# Substitutions in a minibinder against a bacterial PhnB-like domain-containing protein

Target (possibly one domain of the protein): MTIKTTTHLNFRNQARDALDFYHSVFGGEPVLVSYKDAGAVQNPDEADQIMWGQVASDAGFSIMAYDVPSRLSYAPGEIPVFVSVRGDSADEISGYWDNCPKARP

Starting binder: GKSNKKFNLQIILRLPYTLKKGKPPLGLHLEWADPNKKYTKEEVKKIIKDYIKRLEEKGFEPKKAIIRTANGKQKSFKLKEDAEEAIKWLEKQ

Folding the sequences together gives this model.
């Protein structure tokens, strides 16, 4: 019997950017379902926001995210979470590091 | 000591958290460690220097490393800020 866990991150109008970032670092097959795609638009200004999205790679990285709609409270704080990716391959982990965008302003 | 492969290494790379417009408020740690892989003193120095160069090219901070000896001693340090002290420690091992 097997269970799997996947972190689900909550944003407001930033989930697409977050998932694009994780995809750029880890590769894999991204899934992005907007409120419009799902036929679940309640606020027209939010139609293009992400109702559900996922990045999952063949190496086992997996993360989900969505944009909290404006009718719900959203108060994440400044540093709500860290995502830690740990492995035993220097080449693999260094490769992910090299894929990260530069931190220049 | 001899120039044998007796050191383990753990490297922890951290993407700085940012709230800049157009950037999600993310924290990402990337870490590697192979407890079965041993390095010589000179190999550890080279790896540390290579990661310092990566930090300079990317601008990410902070970054950490841990060096362990076969008898369980260890040194934990920030790659850019404390590398000279860690290399001095390593040379005494």
């Amino acid at each position: 019997m097997t269970i799997k866990t996947t972190t689900h991150l909550n944003f407001r109008n930033q989930a697409r950017d977050a998932l694009d970032f994780y995809h750029s670092v880890f590769g894999g097959e991204p899934v992005l379902v907007s409120y419009k795609d799902a036929g679940a638009v309640q606020n027209p200004d939010e139609a293009d926001q992400i109702m559900w999205g996922q990045v999952a790679s063949d190496a086992g990285f997996s993360i989900m995210a969505y944009d909290v709609p404006s009718r719900l409270s959203y108060a994440p704080g400044e540093i709500p979470v860290f995502v830690s990716v740990r492995g035993d391959s220097a080449d693999e982990i260094s490769g992910y590091w090299d894929n990260c965008p530069k931190a220049r302003p | 000591g001899k120039s044998n492969k007796k050191f383990n290494l753990q490297i922890i790379l951290r993407l700085p958290y940012t709230l800049k417009k157009g950037k999600p408020p993310l924290g990402l740690h990337l870490e590697w460690a192979d407890p079965n892989k041993k390095y010589t003193k000179e190999e550890v120095k080279k790896i540390i220097k290579d990661y310092i160069k990566r930090l300079e090219e990317k601008g990410f901070e902070p970054k950490k490393a841990i060096i362990r000896t076969a008898n369980g001693k260890q040194k934990s340090f920030k790659l850019k800020e404390d590398a000279e002290e860690a290399i001095k420690w390593l040379e005494k091992q």

All structures and outcomes here are computed predictions, and none has been checked by experiment.

## Step 1: I47L

I47L, in the binder's first helix, is predicted to weaken binding. Neither side chain makes steady contact with the target. Binder Y17 gains packing on target P101 and binder H29 a hydrogen bond to target S84, so the contacts do not explain the loss. The starting design remains the parent sequence.

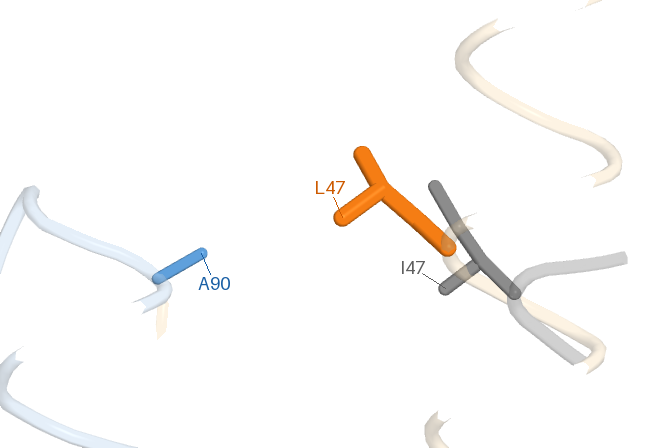
I47L near target A90, with the old side chain in gray, the new one in orange and target residues in blue. Only one of the repeated predictions is pictured each time, with dashes for its possible hydrogen bonds; some don't hold up in repeat predictions, and the text doesn't count them.

## Step 2: A33D

A33D, in the binder's second strand, is predicted to be tolerated, with no clear gain, and is not kept. Both residues hydrogen-bond to target G87 backbone to backbone, an interaction that needs no particular side chain.

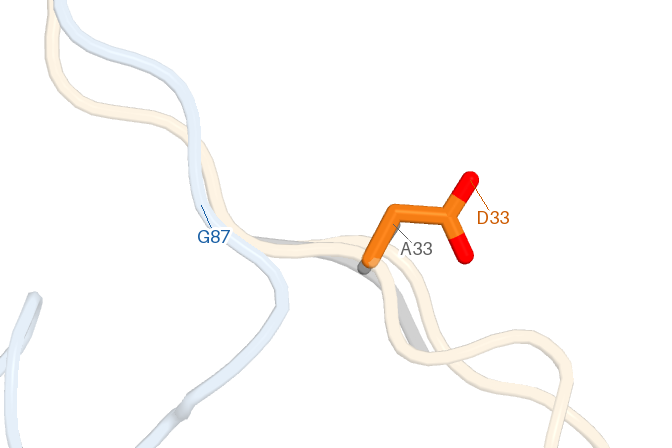
A33D beside target G87.

## Step 3: E31Q

E31Q is predicted to be very damaging. Binder E31, also in the second strand, pairs with the backbone of target V85 and G87 and forms a salt bridge with target R86. Glutamine still rests against R86, but the salt bridge and G87 bond disappear, as do the bonds from binder A33 to G87 and binder Y51 to target S94. The negative charge probably helps secure this end of the strand.

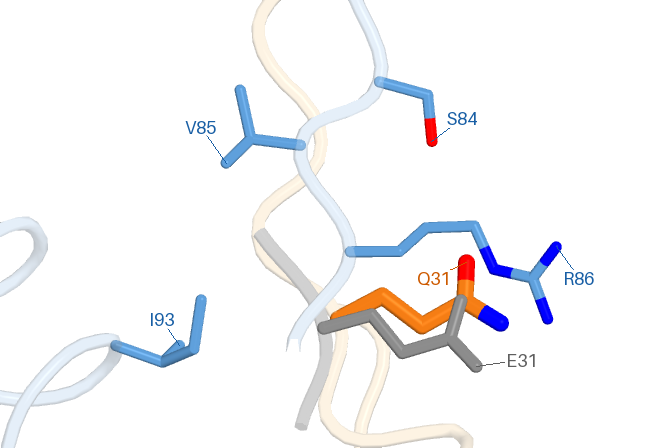
E31Q with target S84, V85, R86 and I93.

## Step 4: E31Y

E31Y is predicted to weaken binding, though less severely than glutamine. Tyrosine also keeps the V85 bond and R86 packing on the target while losing the salt bridge and G87 bond. Packing against the arginine seems an incomplete replacement for an opposite charge, and E31 stays.

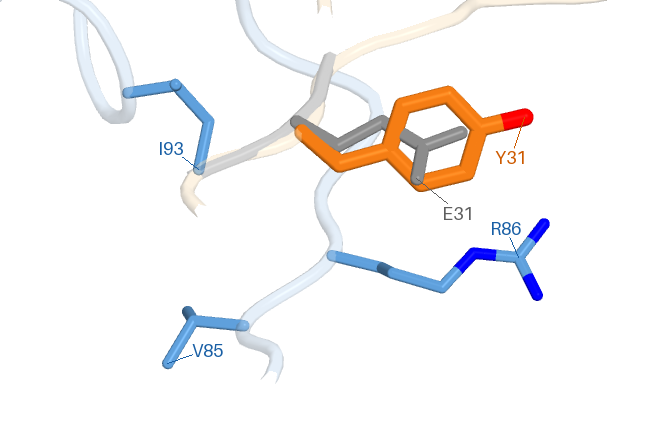
E31Y with target V85, R86 and I93.

## Step 5: L28F and D34Y

Together, L28F and D34Y are predicted to weaken binding sharply. Binder L28, in the second strand, sits against target F21, F26 and V83. Phenylalanine also reaches target Y22 and V85, but neighboring binder L30 loses target F26, which may indicate crowding. Binder loop position 34 touches target D88 either way. Neither substitution can be blamed individually, and both are dropped.

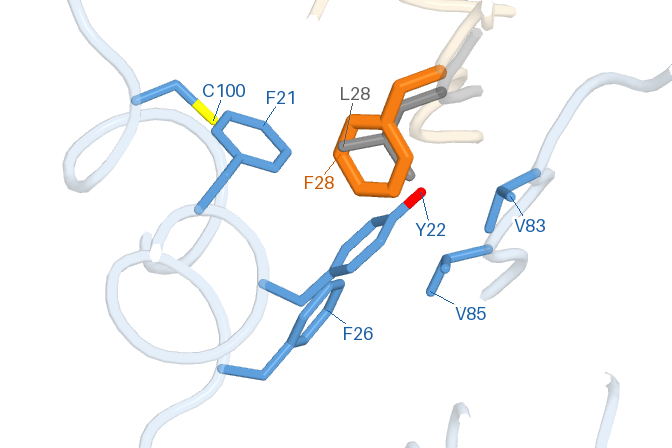
L28F among target F21, Y22, F26, V83, V85 and C100.

## Step 6: L26I and W32Y

The pair L26I and W32Y, both in the second strand, is predicted to be damaging. Isoleucine keeps target F11, A18 and Y22 but loses F21. Tyrosine keeps target A90 but trades the hydrophobic I93 for the polar D88 and S89. Either loss of nonpolar packing could account for the result, and the parent sequence is unchanged.

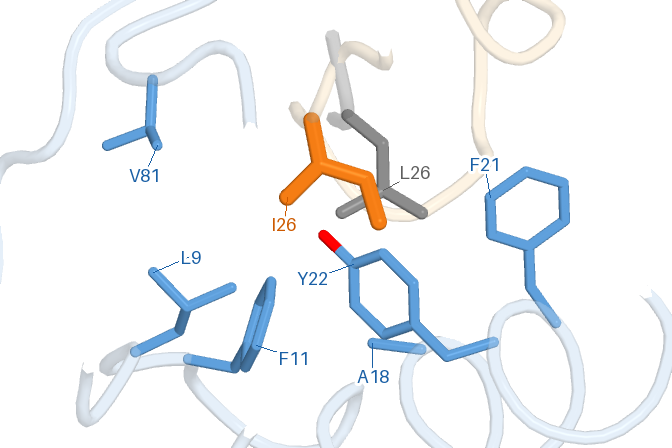
L26I with target F11, A18, F21 and Y22 among the surrounding residues.

## Step 7: K20E and L30N

Combining K20E with L30N is predicted to be highly damaging, and no reliable bound structure emerges. Binder K20 is a loop residue without a steady partner, whereas binder L30 nestles among target F26, V85, Y96 and W97. A polar amide in that greasy pocket is the likelier culprit, although this step does not separate the two.

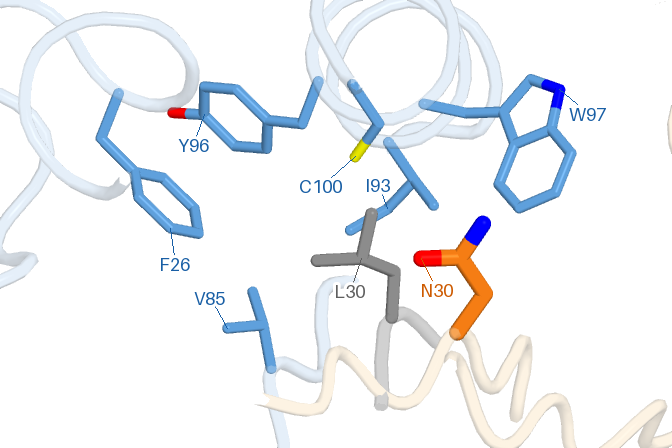
L30N with nearby target residues including F26, V85, Y96 and W97.

## Step 8: K20R

K20R is predicted to leave binding about the same. Arginine reaches target P101, where lysine had no lasting contact, while binder D34 lets go of target D88. The substitution is not carried forward.

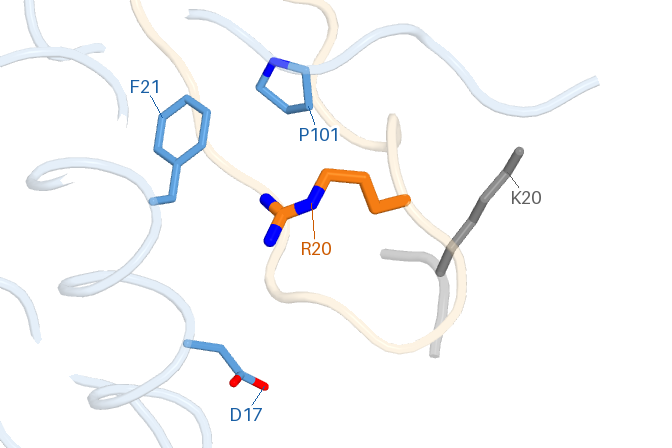
K20R near target D17, F21 and P101, with the old binder overlaid on the new pose.

## Step 9: R54N

R54N is predicted to weaken binding greatly, leaving the binder's placement uncertain. From the first helix, binder R54 lies against target W97 and forms a salt bridge with target D98. Short, neutral asparagine presumably cannot do either job, so arginine stays.

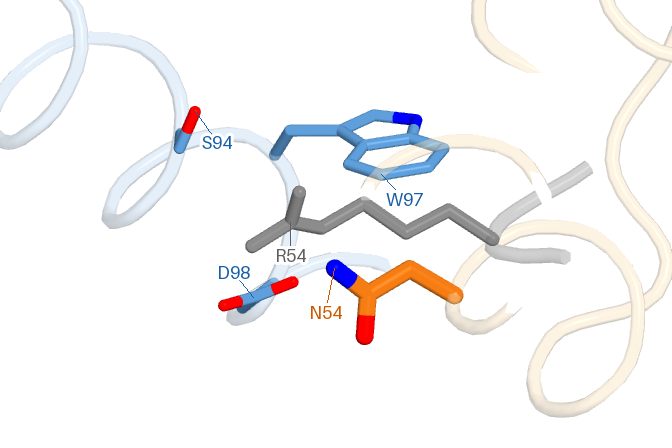
R54N with target S94, W97 and D98.

## Step 10: L28E

L28E is predicted to be severely damaging and yields no convincing complex. It puts a carboxylate where leucine meets target F21, F26 and V83. Burying a charge among these nonpolar side chains is likely to be costly, and L28 is retained.

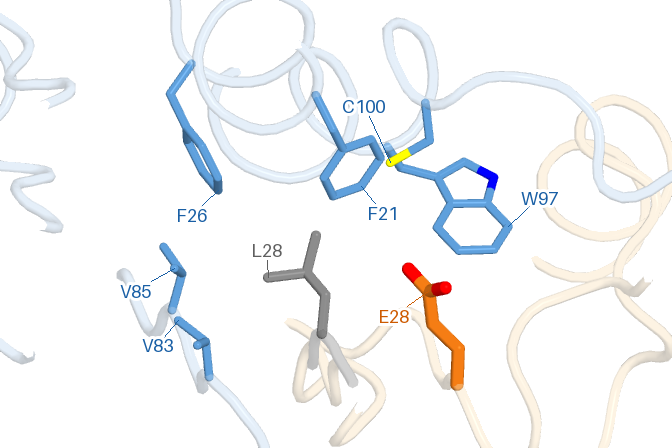
L28E overlaid on the earlier design's pose, near target residues including F21, F26 and V83.

## Step 11: Y17W and H29M

Y17W with H29M is predicted to weaken binding. In the binder's first strand, Y17 touches target I79, but tryptophan finds no steady partner. Methionine preserves the histidine's packing on target F82 and S84 and its backbone bonds to V83 and V85. The visible loss is at position 17, though H29M may contribute too, and neither is kept.

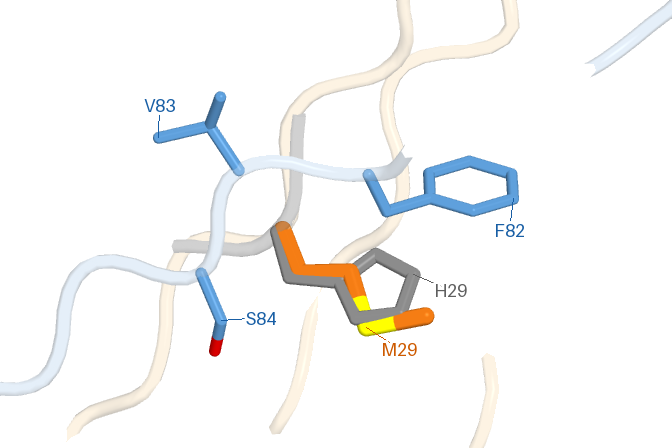
H29M with target F82, V83 and S84.

## Step 12: A33Q

A33Q is predicted to be tolerated but brings no advantage, so alanine stays. The backbone bond to target G87 persists, as it does with aspartate, suggesting that this side chain matters little.

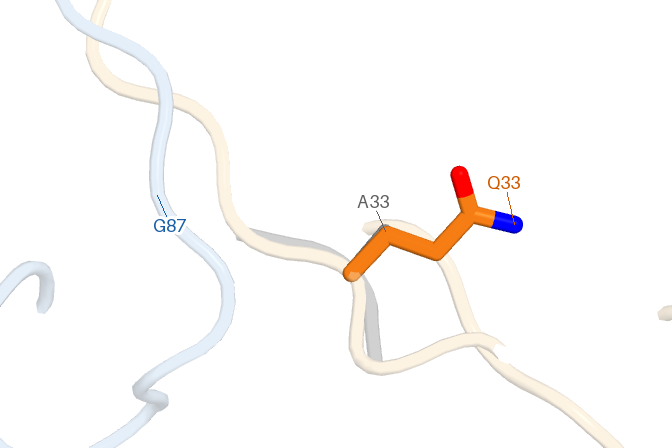
A33Q beside target G87.

## Step 13: L30A

For L30A, the prediction is much weaker binding, with no dependable bound arrangement. Alanine is nonpolar but probably too small to fill the space among target F26, V85, Y96 and W97. This isolates binder L30 as important, and its loss could by itself explain step 7.

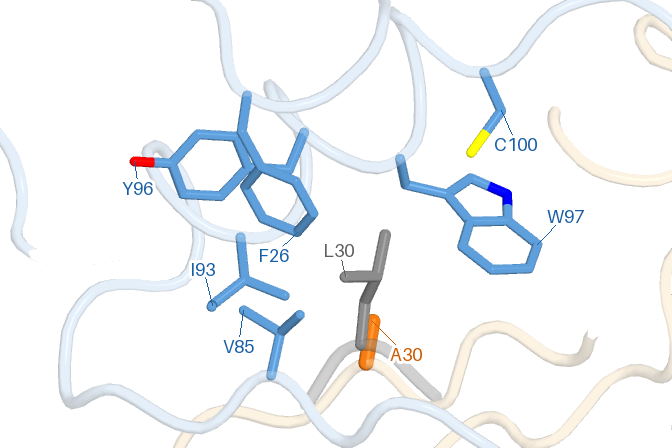
L30A with nearby target residues including F26, V85, Y96 and W97.

## Step 14: T18E

T18E is predicted to be advantageous and enters the parent sequence. Neither residue at this binder loop position holds a steady target contact, so the effect looks indirect. Nearby, binder K20 gains a salt bridge with target D17, binder Y17 meets target P101, and binder K23 meets target Q14. Meanwhile, binder L15, L28 and H29 lose packing on target F21, V83 and F82, respectively. The loop may be settling into a more favorable position.

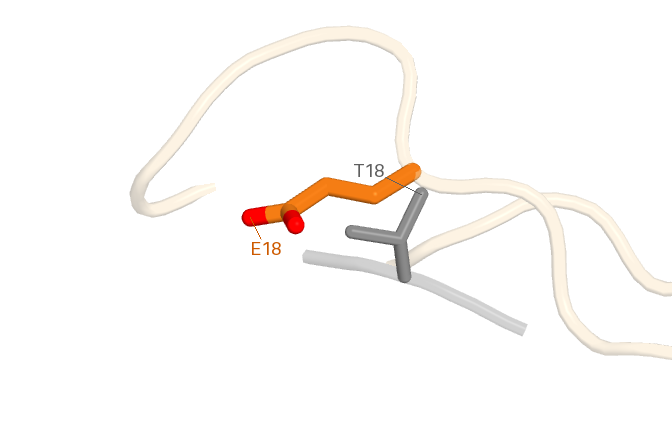
T18E, with no target residue close enough to be drawn.

## Step 15: K20E and L55I

Added to the T18E design, K20E and L55I are predicted to strengthen binding, and both join the parent sequence. Binder position 20 gives up its salt bridge with target D17 and only grazes target Q14. In the first helix, isoleucine packs on target W97 as leucine did.

Elsewhere, binder L19 gains target Q14, binder L28 recovers target V83, and the backbone of binder R54 bonds to W97. These adjustments may outweigh the lost salt bridge, but neither substitution can be credited alone.

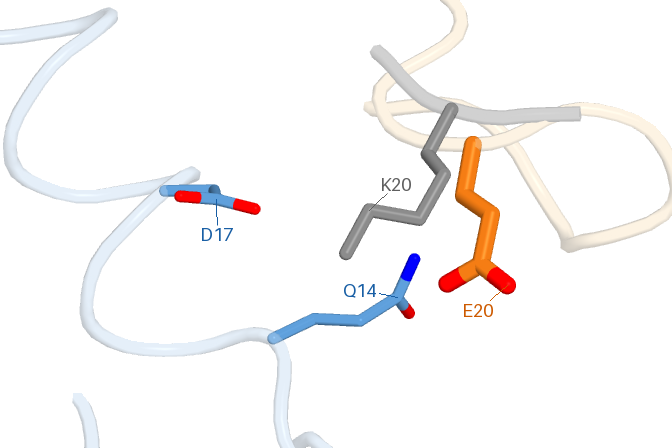
K20E near target Q14 and D17.

## Step 16: W32F

W32F is predicted to weaken binding substantially and is discarded. Phenylalanine keeps the tryptophan's contacts with target S89, A90 and I93 and adds D88, so the contacts offer no clear explanation. The larger indole may fill this site better, which would also fit the result for the pair containing W32Y.

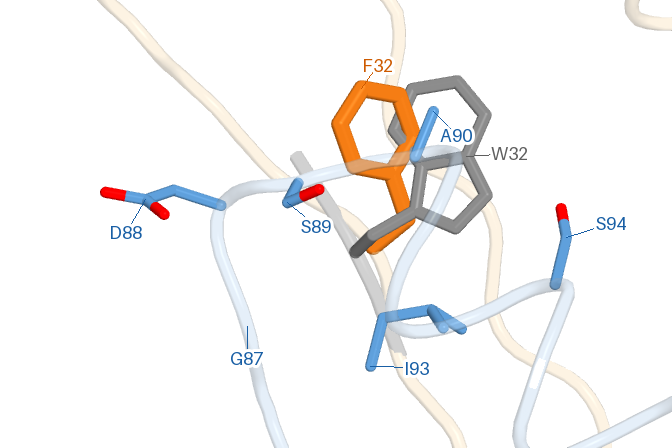
W32F with target residues including D88, S89, A90 and I93.

## Step 17: L19F and Y51F

L19F plus Y51F is predicted to be very damaging. Binder loop residue L19 rests on target Q14, D17 and A18, while phenylalanine contacts P101 instead. In the first helix, Y51F removes the hydroxyl that bonds to target S94, leaving only a glancing contact. Binder L15 and the R54 backbone also lose their contacts with target W97. Either substitution could be responsible, and both are dropped.

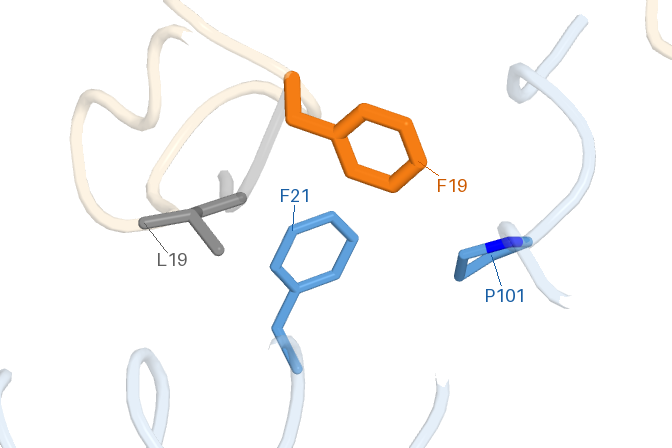
L19F near target F21 and P101, with the old binder overlaid on the new pose.

## Step 18: L19A

L19A is predicted to weaken binding, so leucine stays. Alanine loses the contacts with target Q14, D17 and A18. Binder Y17 also loses target F21 and P101, and binder K23 comes close to the like-charged target R104. Leucine appears to help position the loop, consistent with the shift seen in step 17.

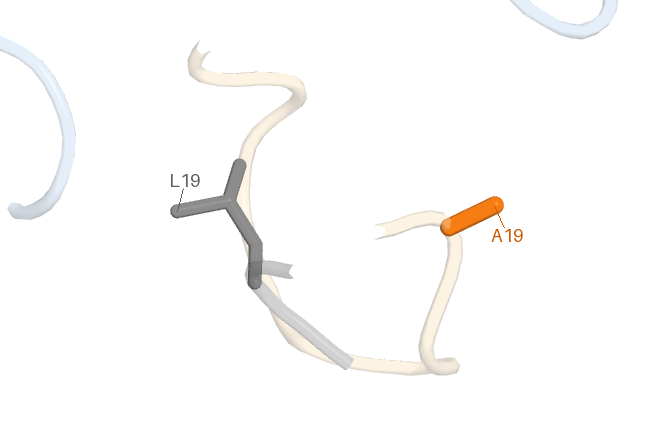
L19A, with the old binder overlaid on the new pose and no target residue close enough to be drawn.

## What this target wants from a binder

The best design carries T18E, K20E and L55I. It has a confidently modelled interface and is predicted to bind much more strongly than the starting design.

Final binder: GKSNKKFNLQIILRLPYELEKGKPPLGLHLEWADPNKKYTKEEVKKIIKDYIKRIEEKGFEPKKAIIRTANGKQKSFKLKEDAEEAIKWLEKQ

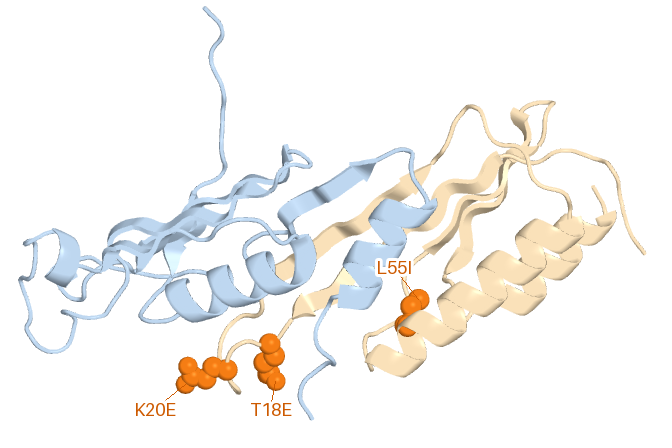
The final complex, with the target in pale blue, the binder in pale orange and side chains that differ from the start as orange spheres.

The predictions favor a binder strand that pairs with the target backbone from V81 to G87 and presents well-fitted hydrophobic side chains. Leucine suits binder positions 28 and 30, facing the patch around target F21, F26, V85 and W97. Tryptophan is preferred at 32, against target A90 and I93. Support for L26 and Y51 is weaker, since each is changed only in a pair.

Opposite charges are favored at two sites: binder E31 against target R86, and binder R54 against target D98. Target W97 is a hub, contacted by binder L13, L15, L30, R54, I55, K58 and F60. In the loop, the predictions favor E18 and L19, with E20 supported only alongside I55. Position 33 binds through its backbone and accepts alanine, aspartate or glutamine.

The predictions argue against a charge at binder position 28, a small side chain at 19 or 30, a smaller ring at 32, and neutral replacements at 31 or 54. Even conservative substitutions such as I47L and W32F are predicted to cost affinity, so chemical similarity alone is a poor guide.